# Minibinder design against a betaproteobacterial thioesterase domain-containing protein

The target was a thioesterase domain-containing protein from Betaproteobacteria.

Target sequence: MRNMTNQISAADSVLEQWLADEDARRAVMNNGVGPGVVTPAQMAGKNGLEAMQATLQGLAPYPSIGKTLDFMLMEVDEGRAVFQGTPGPAHLNPMGGIHGGWYAAILDSALGCAVHSKMVAGRGYTTAELSVNLVKAIGKTSRVRAIGTVLHCGRQLATAEAKLVGPDGTLYAHATTTCLVFEIPSQLKV

Starting binder sequence: SYKFTDAEKEELGQKILESLRKSMRVFNKNNGKTKISPGQEDFAKAVAQRSLDMPVAAVEAAS

Predicted starting complex, target first:
């Protein structure tokens, strides 16, 4: 497994950093509010980026699908989100590979959070289309990251792309989404 | 706690639903379709209802 030379391989160094990042994130989440659905008070006055940053800090709930499928939000910036996942024996198809739905779920999460980070207060989004291409089977790697980036964010539609990669840079899958954007009025007009 | 009356929720729901329909029409046009399907309508209604269950943020008080 580990190279016995005088140097840790570049991929091994990336994996070590990813595991350290995950440990730090889990410590924050373990002291946070846990999985669930956000409350009104948690969303009050926040734009989408602020809401996602509150989730990263454990101040707002993370979605329960991440607990079920063993992936979590690692980073969010305006128009960009990173999830890290632990594919494993609970996520298999009947032939023993990682289920295609597992790839899709972590990619959808990165796509959706990237779009969410572009929403101003009073604006919502919902997925209308998700397209996923599985290009390589996840094998021995214990960790993967889904990296989502907004391509377009208009008043009616937002689009994003995402990649699922290993610590050695291997591409396992890529995806695109089109989300409907809609207005949530903050108060009624007189 | 913060609450809308039933009449106010109905009005907000219709506004959210019409905003969703507008976006669905753009999406459908880009995909070569001319009508919102019954399935799309049901989906839009579900999204509007879930959005109503989120409270209206006190945005004006914070800004």

However plausible they seem, all structures and binding effects described here were computed, not measured.

## 1. Pro55Asn

Pro55Asn, in the binder's second helix, was predicted to strengthen binding greatly. The proline had made no consistent contact, whereas the asparagine lay against target Ile184 and Leu188. The pose shifted, bringing binder Leu20, Ser51 and Ala57 onto target Leu180, Phe182 and Pro40, respectively. Proline lacks a backbone hydrogen-bond donor, so replacing it may have helped the helix settle against the target. This mutant became the reference.

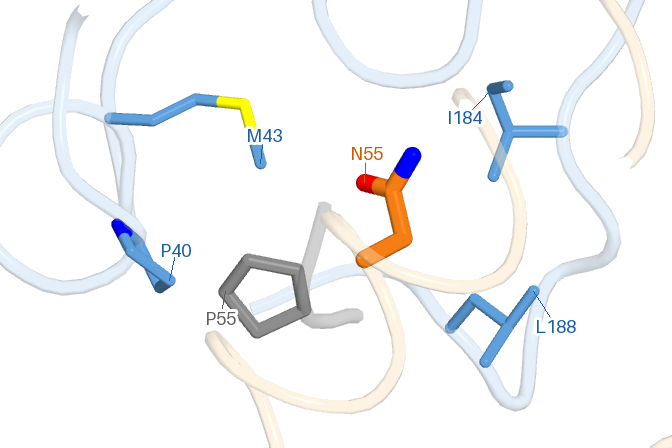
Pro55Asn with target Pro40, Met43, Ile184 and Leu188, showing the old side chain in gray, the new one in orange and target residues in blue. Here and below, any dashes link polar atoms that lie close in one sampled model; the description keeps to bonds found in a majority of the models.

## 2. Ser19Glu, Asn30Gln, Val56Met, Ala58Val

With Ser19Glu, Asn30Gln, Val56Met and Ala58Val, predicted binding was essentially unchanged. Val58 reached beyond target Pro40 to Met43, Ala44 and Val190. Glu19 rested against target Glu183 but lost the serine's hydrogen bond to that residue's backbone and its contact with Phe182. Positions 30 and 56 stayed peripheral, and binder Leu20 left target Leu180. Gains and losses may have cancelled, and the reference was kept.

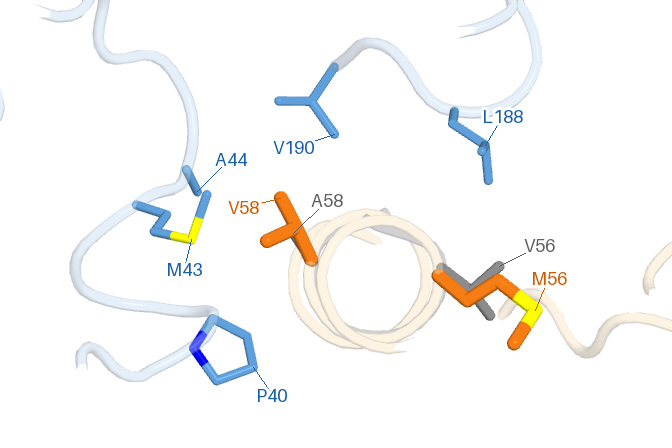
Ala58Val and Val56Met with target Pro40, Met43, Ala44, Leu188 and Val190.

## 3. Lys22Arg

Lys22Arg, in the first helix, was predicted to be tolerated, with no gain. The lysine had only grazed target Gln156, and the arginine found no lasting partner. Exchanging positive side chains at the interface's edge apparently mattered little, and the mutation was not kept.

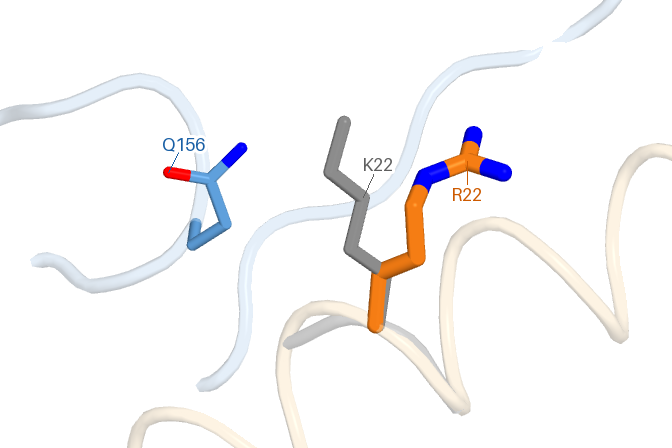
Lys22Arg with target Gln156.

## 4. Phe4Tyr

Phe4Tyr, in the binder's N-terminal loop, produced a large predicted loss. The tyrosine kept the contact with target Leu188 and added a hydrogen bond to the Gln187 backbone, while binder Leu52 also reached Leu188. However, binder Met54 lost target Val38 and Met43, and binder Ala57 lost Pro40. Accommodating the hydroxyl may have drawn the second helix away from that patch. The mutant was discarded.

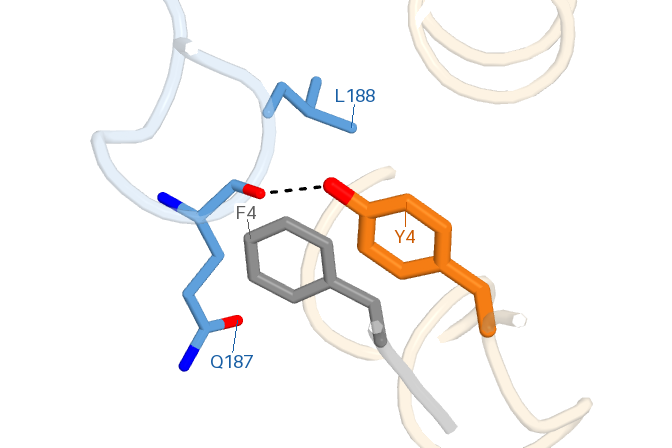
Phe4Tyr with target Gln187 and Leu188.

## 5. Val47Ile

Val47Ile, in the second helix, left predicted binding about the same. Both branched side chains sat against target Thr126 and Phe182, so the extra carbon found no new partner. Binder Met54 lost target Val38 without evident cost. The reference retained valine.

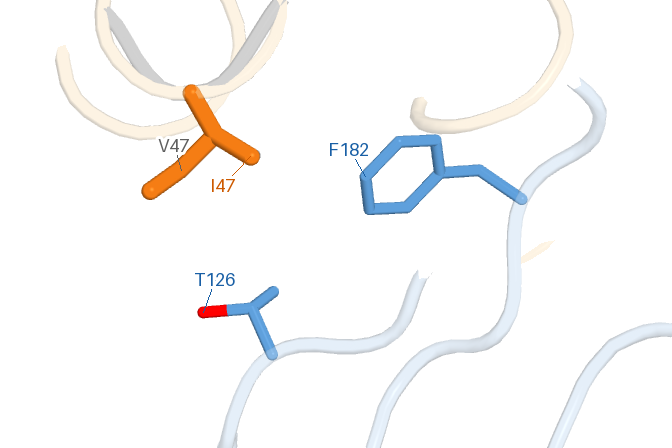
Val47Ile with target Thr126 and Phe182.

## 6. Ile16Tyr, Phe27Asn, Met54Ile, Ala58Val

The combination of Ile16Tyr, Phe27Asn, Met54Ile and Ala58Val ranked far worse and was dropped. It could not be placed reliably on the target, leaving its contacts unknown. In the reference, Ile16 had met target Phe182 and Pro185, Met54 had met Val38 and Met43, and Phe27 had covered Ala128, Glu129, Thr178 and Leu180. A small polar asparagine probably could not replace that ring, although no mutation was isolated. Ala58Val had already appeared in a tolerated mutant.

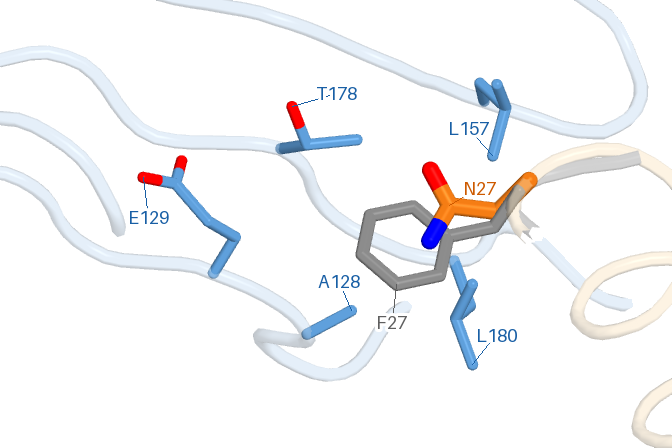
Phe27Asn laid onto the reference pose, with target Ala128, Glu129, Leu157, Thr178 and Leu180.

## 7. Leu12Asn, Leu20Met, Ala58Tyr, Val59Phe

Together, Leu12Asn, Leu20Met, Ala58Tyr and Val59Phe were predicted to be severely damaging and were rejected. No dependable binding arrangement emerged. Leu12 had lain along target Pro185, Gln187 and Leu188, and Leu20 against Leu180 and Phe182. Ala58 and Val59 had faced target Pro40 and Leu188, respectively. Lost hydrophobic surface at position 12 or crowding by the new rings could have contributed.

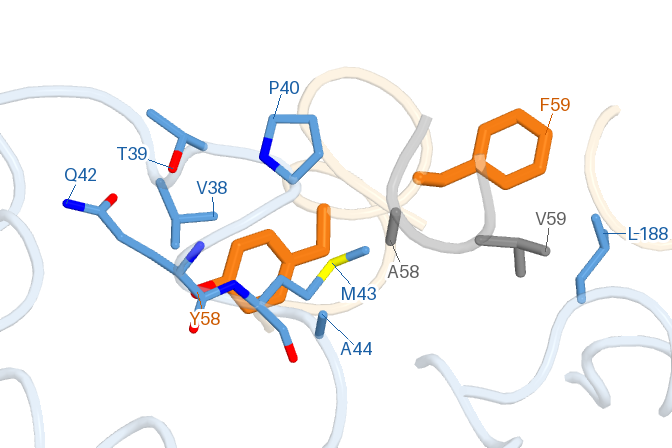
Ala58Tyr and Val59Phe laid onto the reference pose, with target Val38, Thr39, Pro40, Gln42, Met43, Ala44 and Leu188.

## 8. Phe43Tyr

Predicted binding was unchanged by Phe43Tyr, in the second helix. The ring stayed against target Thr126 and gained a hydrogen bond to it. That bond may only have repaid the cost of taking polar groups out of water. The mutation was not adopted.

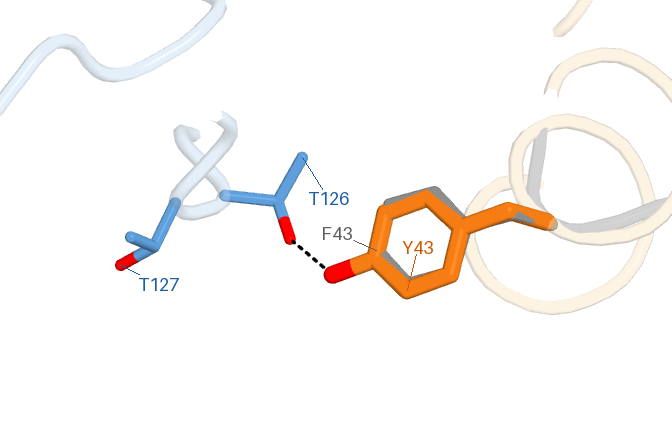
Phe43Tyr with target Thr126 and Thr127.

## 9. Lys15Gln, Asn30Gln, Asn31Arg, Ala44Leu

Lys15Gln, Asn30Gln, Asn31Arg and Ala44Leu were jointly predicted to be advantageous. Where Asn31 had lacked a regular partner, Arg31 formed a salt bridge with target Glu129. Gln15 preserved the contact with target Pro185, Gln30 still only brushed Leu157, and Leu44 gained a faint contact with Leu180. The charge pair was a plausible source of the gain, but it was not tested alone. All four mutations were carried into the new reference.

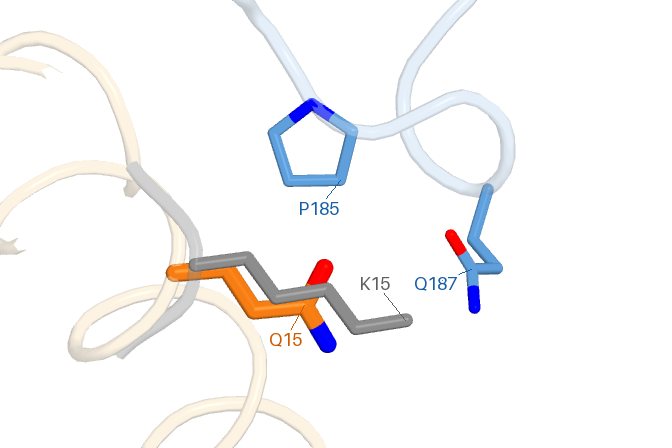
Lys15Gln with target Pro185 and Gln187.

## 10. Leu12Phe

Leu12Phe, in the first helix, ranked level with the reference. Phenylalanine met the same target residues as leucine: Pro185, Gln187 and Leu188. This surface seemed to accept either hydrophobic shape without rewarding extra bulk, and leucine was retained.

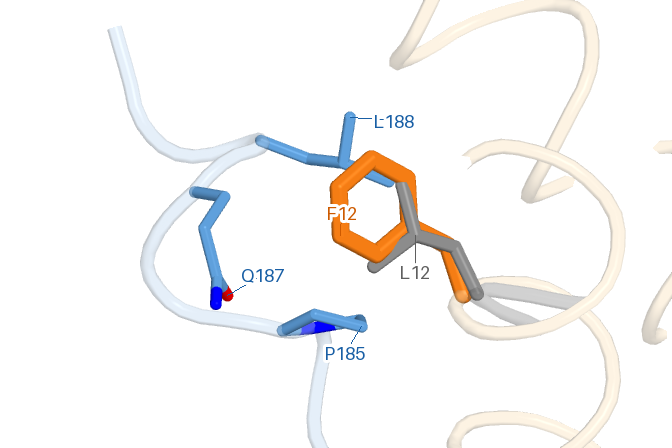
Leu12Phe with target Pro185, Gln187 and Leu188.

## 11. Leu20Ala, Lys22Gln, Phe27Met, Ala58Gly

Predicted binding was reduced by Leu20Ala, Lys22Gln, Phe27Met and Ala58Gly. Ala20 kept target Phe182 but no longer reached Leu180, and Gly58 merely skimmed Pro40 and Val190. Met27 held most of the ring's partners, exchanging target Glu129 for Leu157, while binder Arg31 added close contact with Glu129. Gln22 stayed marginal beside target Gln156. Thinner hydrophobic packing, perhaps compounded by glycine's low helix propensity, may have caused the loss. None of these mutations was kept.

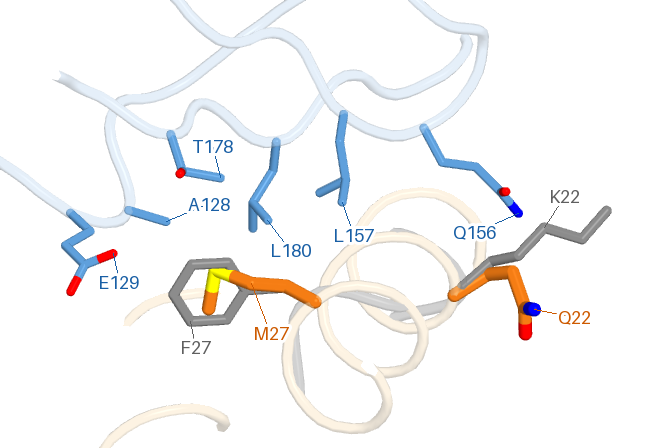
Phe27Met and Lys22Gln with target Ala128, Glu129, Gln156, Leu157, Thr178 and Leu180.

## 12. Phe27Tyr

Phe27Tyr was predicted to be neutral. The tyrosine covered target Ala128, Glu129, Thr178 and Leu180 as phenylalanine had. The shared ring presumably supplied the useful contact with these strands, and the hydroxyl added no evident benefit. The reference stood.

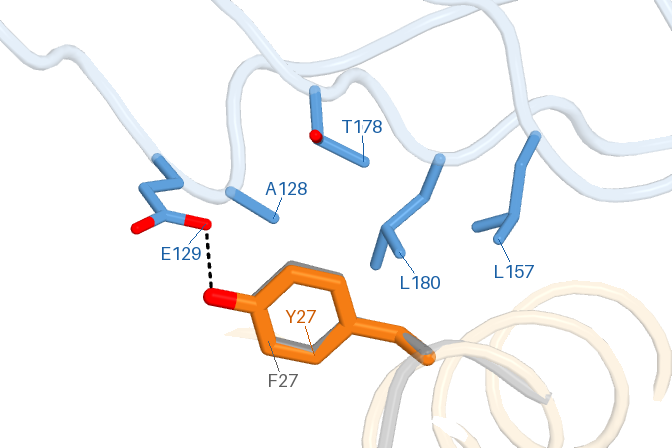
Phe27Tyr with target Ala128, Glu129, Leu157, Thr178 and Leu180.

## 13. Gln15Leu, Ser23Asp, Met54Ile, Ala62Phe

Gln15Leu, Ser23Asp, Met54Ile and Ala62Phe were predicted to weaken binding sharply and were set aside. The mutant's position on the target was too uncertain to assign contacts. Ser23 had hydrogen-bonded to the backbone of target Gln156 and Val181, and a larger, charged aspartate would probably fit poorly there. Met54, by then against target Pro40 and Met43, was another suspect, since isoleucine had also featured in mutant 6. Gln15 had touched target Pro185, and Ala62 had only grazed Val190.

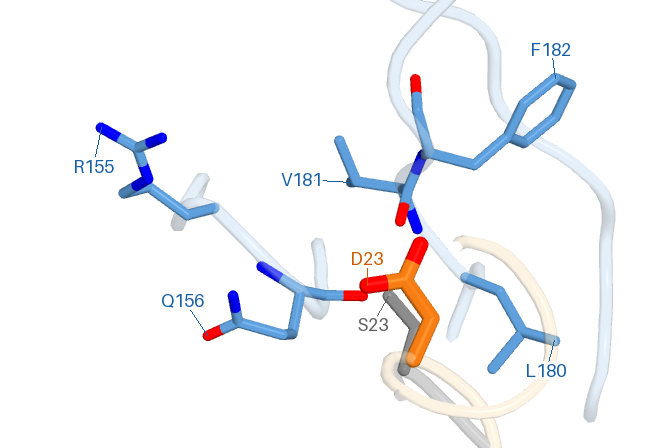
Ser23Asp laid onto the reference pose, with target Arg155, Gln156, Leu180, Val181 and Phe182.

## 14. Lys22Pro, Val26Leu, Arg31Ala, Asn55Asp

Combining Lys22Pro, Val26Leu, Arg31Ala and Asn55Asp gave a predicted loss. Alanine removed the salt bridge to target Glu129. The other positions kept their target partners: Pro22 lightly touched Gln156, Leu26 met Gln156 and Leu157, and Asp55 met Ile184 and Leu188. The missing charge pair, a proline within the first helix or a negative charge beside hydrophobic residues could each have been costly. The reference was unchanged.

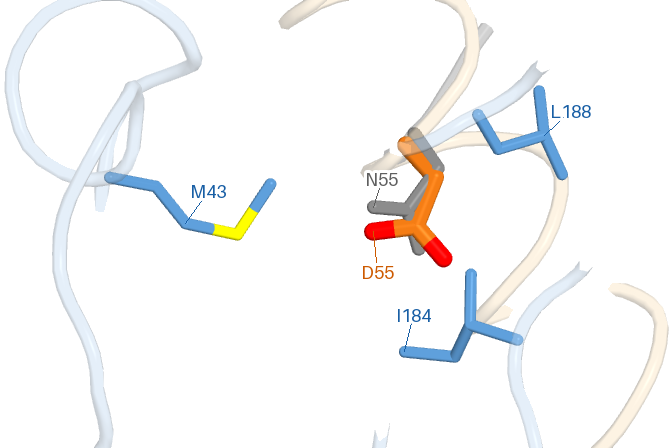
Asn55Asp with target Met43, Ile184 and Leu188.

## 15. Phe4His

Phe4His was predicted to be tolerated, ranking about equal to the reference, and was not kept. The smaller, more polar ring made only slight contact with target Leu188. Close packing here therefore seemed dispensable, suggesting that the earlier tyrosine had hurt by disturbing contacts elsewhere.

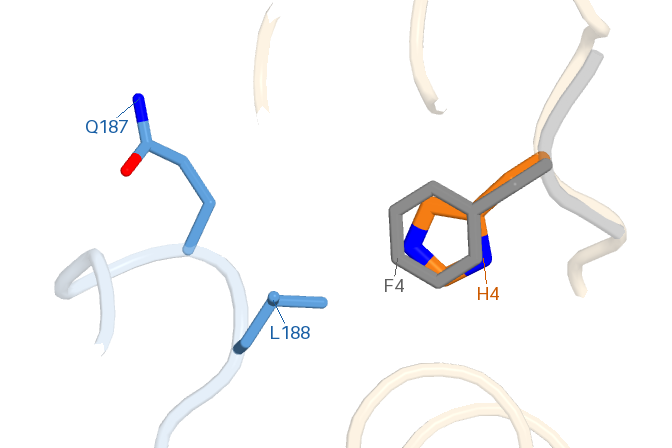
Phe4His with target Gln187 and Leu188.

## 16. Gln15Tyr, Val47Leu, Ala57Tyr, Ala58Ile

The mutant carrying Gln15Tyr, Val47Leu, Ala57Tyr and Ala58Ile ranked much worse and was discarded. Tyr15 added a hydrogen bond to target Glu183, Ile58 extended to Met43, and Leu47 and Tyr57 kept their predecessors' partners. Elsewhere, binder Ile16 and Ser51 traded target Pro185 and Phe182, respectively, for Ile184, and binder Glu11 replaced Phe4 against target Leu188. The added bulk may have displaced the helices, though the contacts did not clearly explain so large a loss.

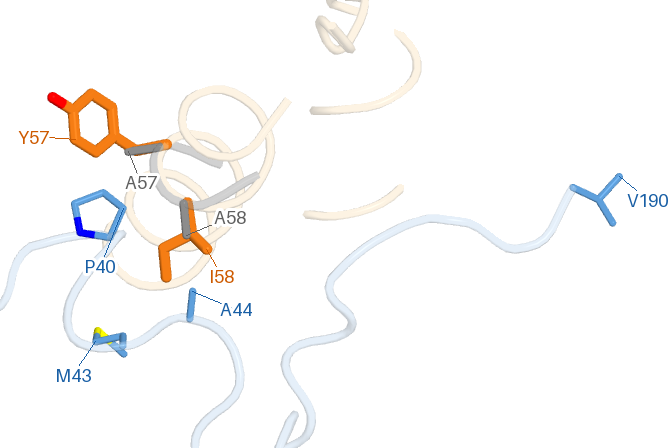
Ala58Ile and Ala57Tyr with target Pro40, Met43, Ala44 and Val190.

## Final design

The best design was mutant 9, carrying Lys15Gln, Asn30Gln, Asn31Arg, Ala44Leu and Pro55Asn. It ranked far better than the start, and its interface was predicted with confidence.

Final binder sequence: SYKFTDAEKEELGQQILESLRKSMRVFNKQRGKTKISPGQEDFLKAVAQRSLDMNVAAVEAAS

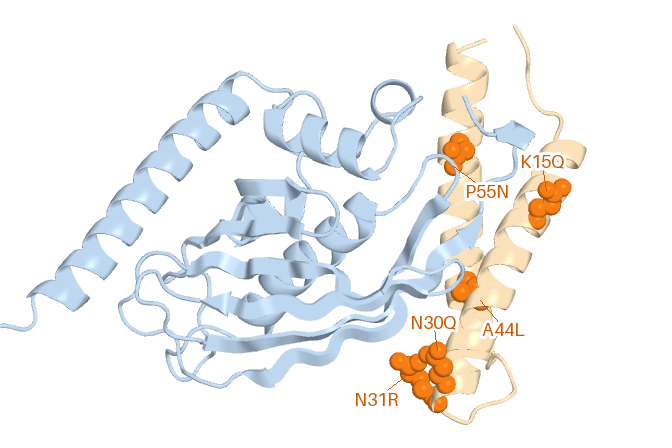
The final complex, with the target in pale blue, the binder in pale orange and side chains that differ from the start as orange spheres.

## What the predictions favored

The predictions favored a largely hydrophobic first helix, with Leu or Phe at binder position 12, and Ile16, Leu20 and Met24, along the target stretch from Leu180 to Leu188. Phe or Tyr at position 27 suited the strand surface around target Ala128 and Thr178. The small hydroxyl side chains of binder Ser19 and Ser23 bonded to target backbone, and binder Arg31 paired with target Glu129, although none was tested alone.

In the second helix, the clearest predicted gain came from Asn in place of Pro at position 55, beside target Ile184 and Leu188. Target Thr126 accepted Phe or Tyr at binder position 43 and Val or Ile at 47. Binder Met54, Ala57 and Ala58 covered the target's Pro40 patch.

The predictions argued against Tyr at binder position 4. More tentatively, because the mutations came in groups, they disfavored helical prolines, small polar residues at 12 or 27, Ala at 20, Asp at 23, Ile at 54 and aromatic bulk at 57 to 59. An extra hydrogen bond was not in itself enough to improve predicted binding.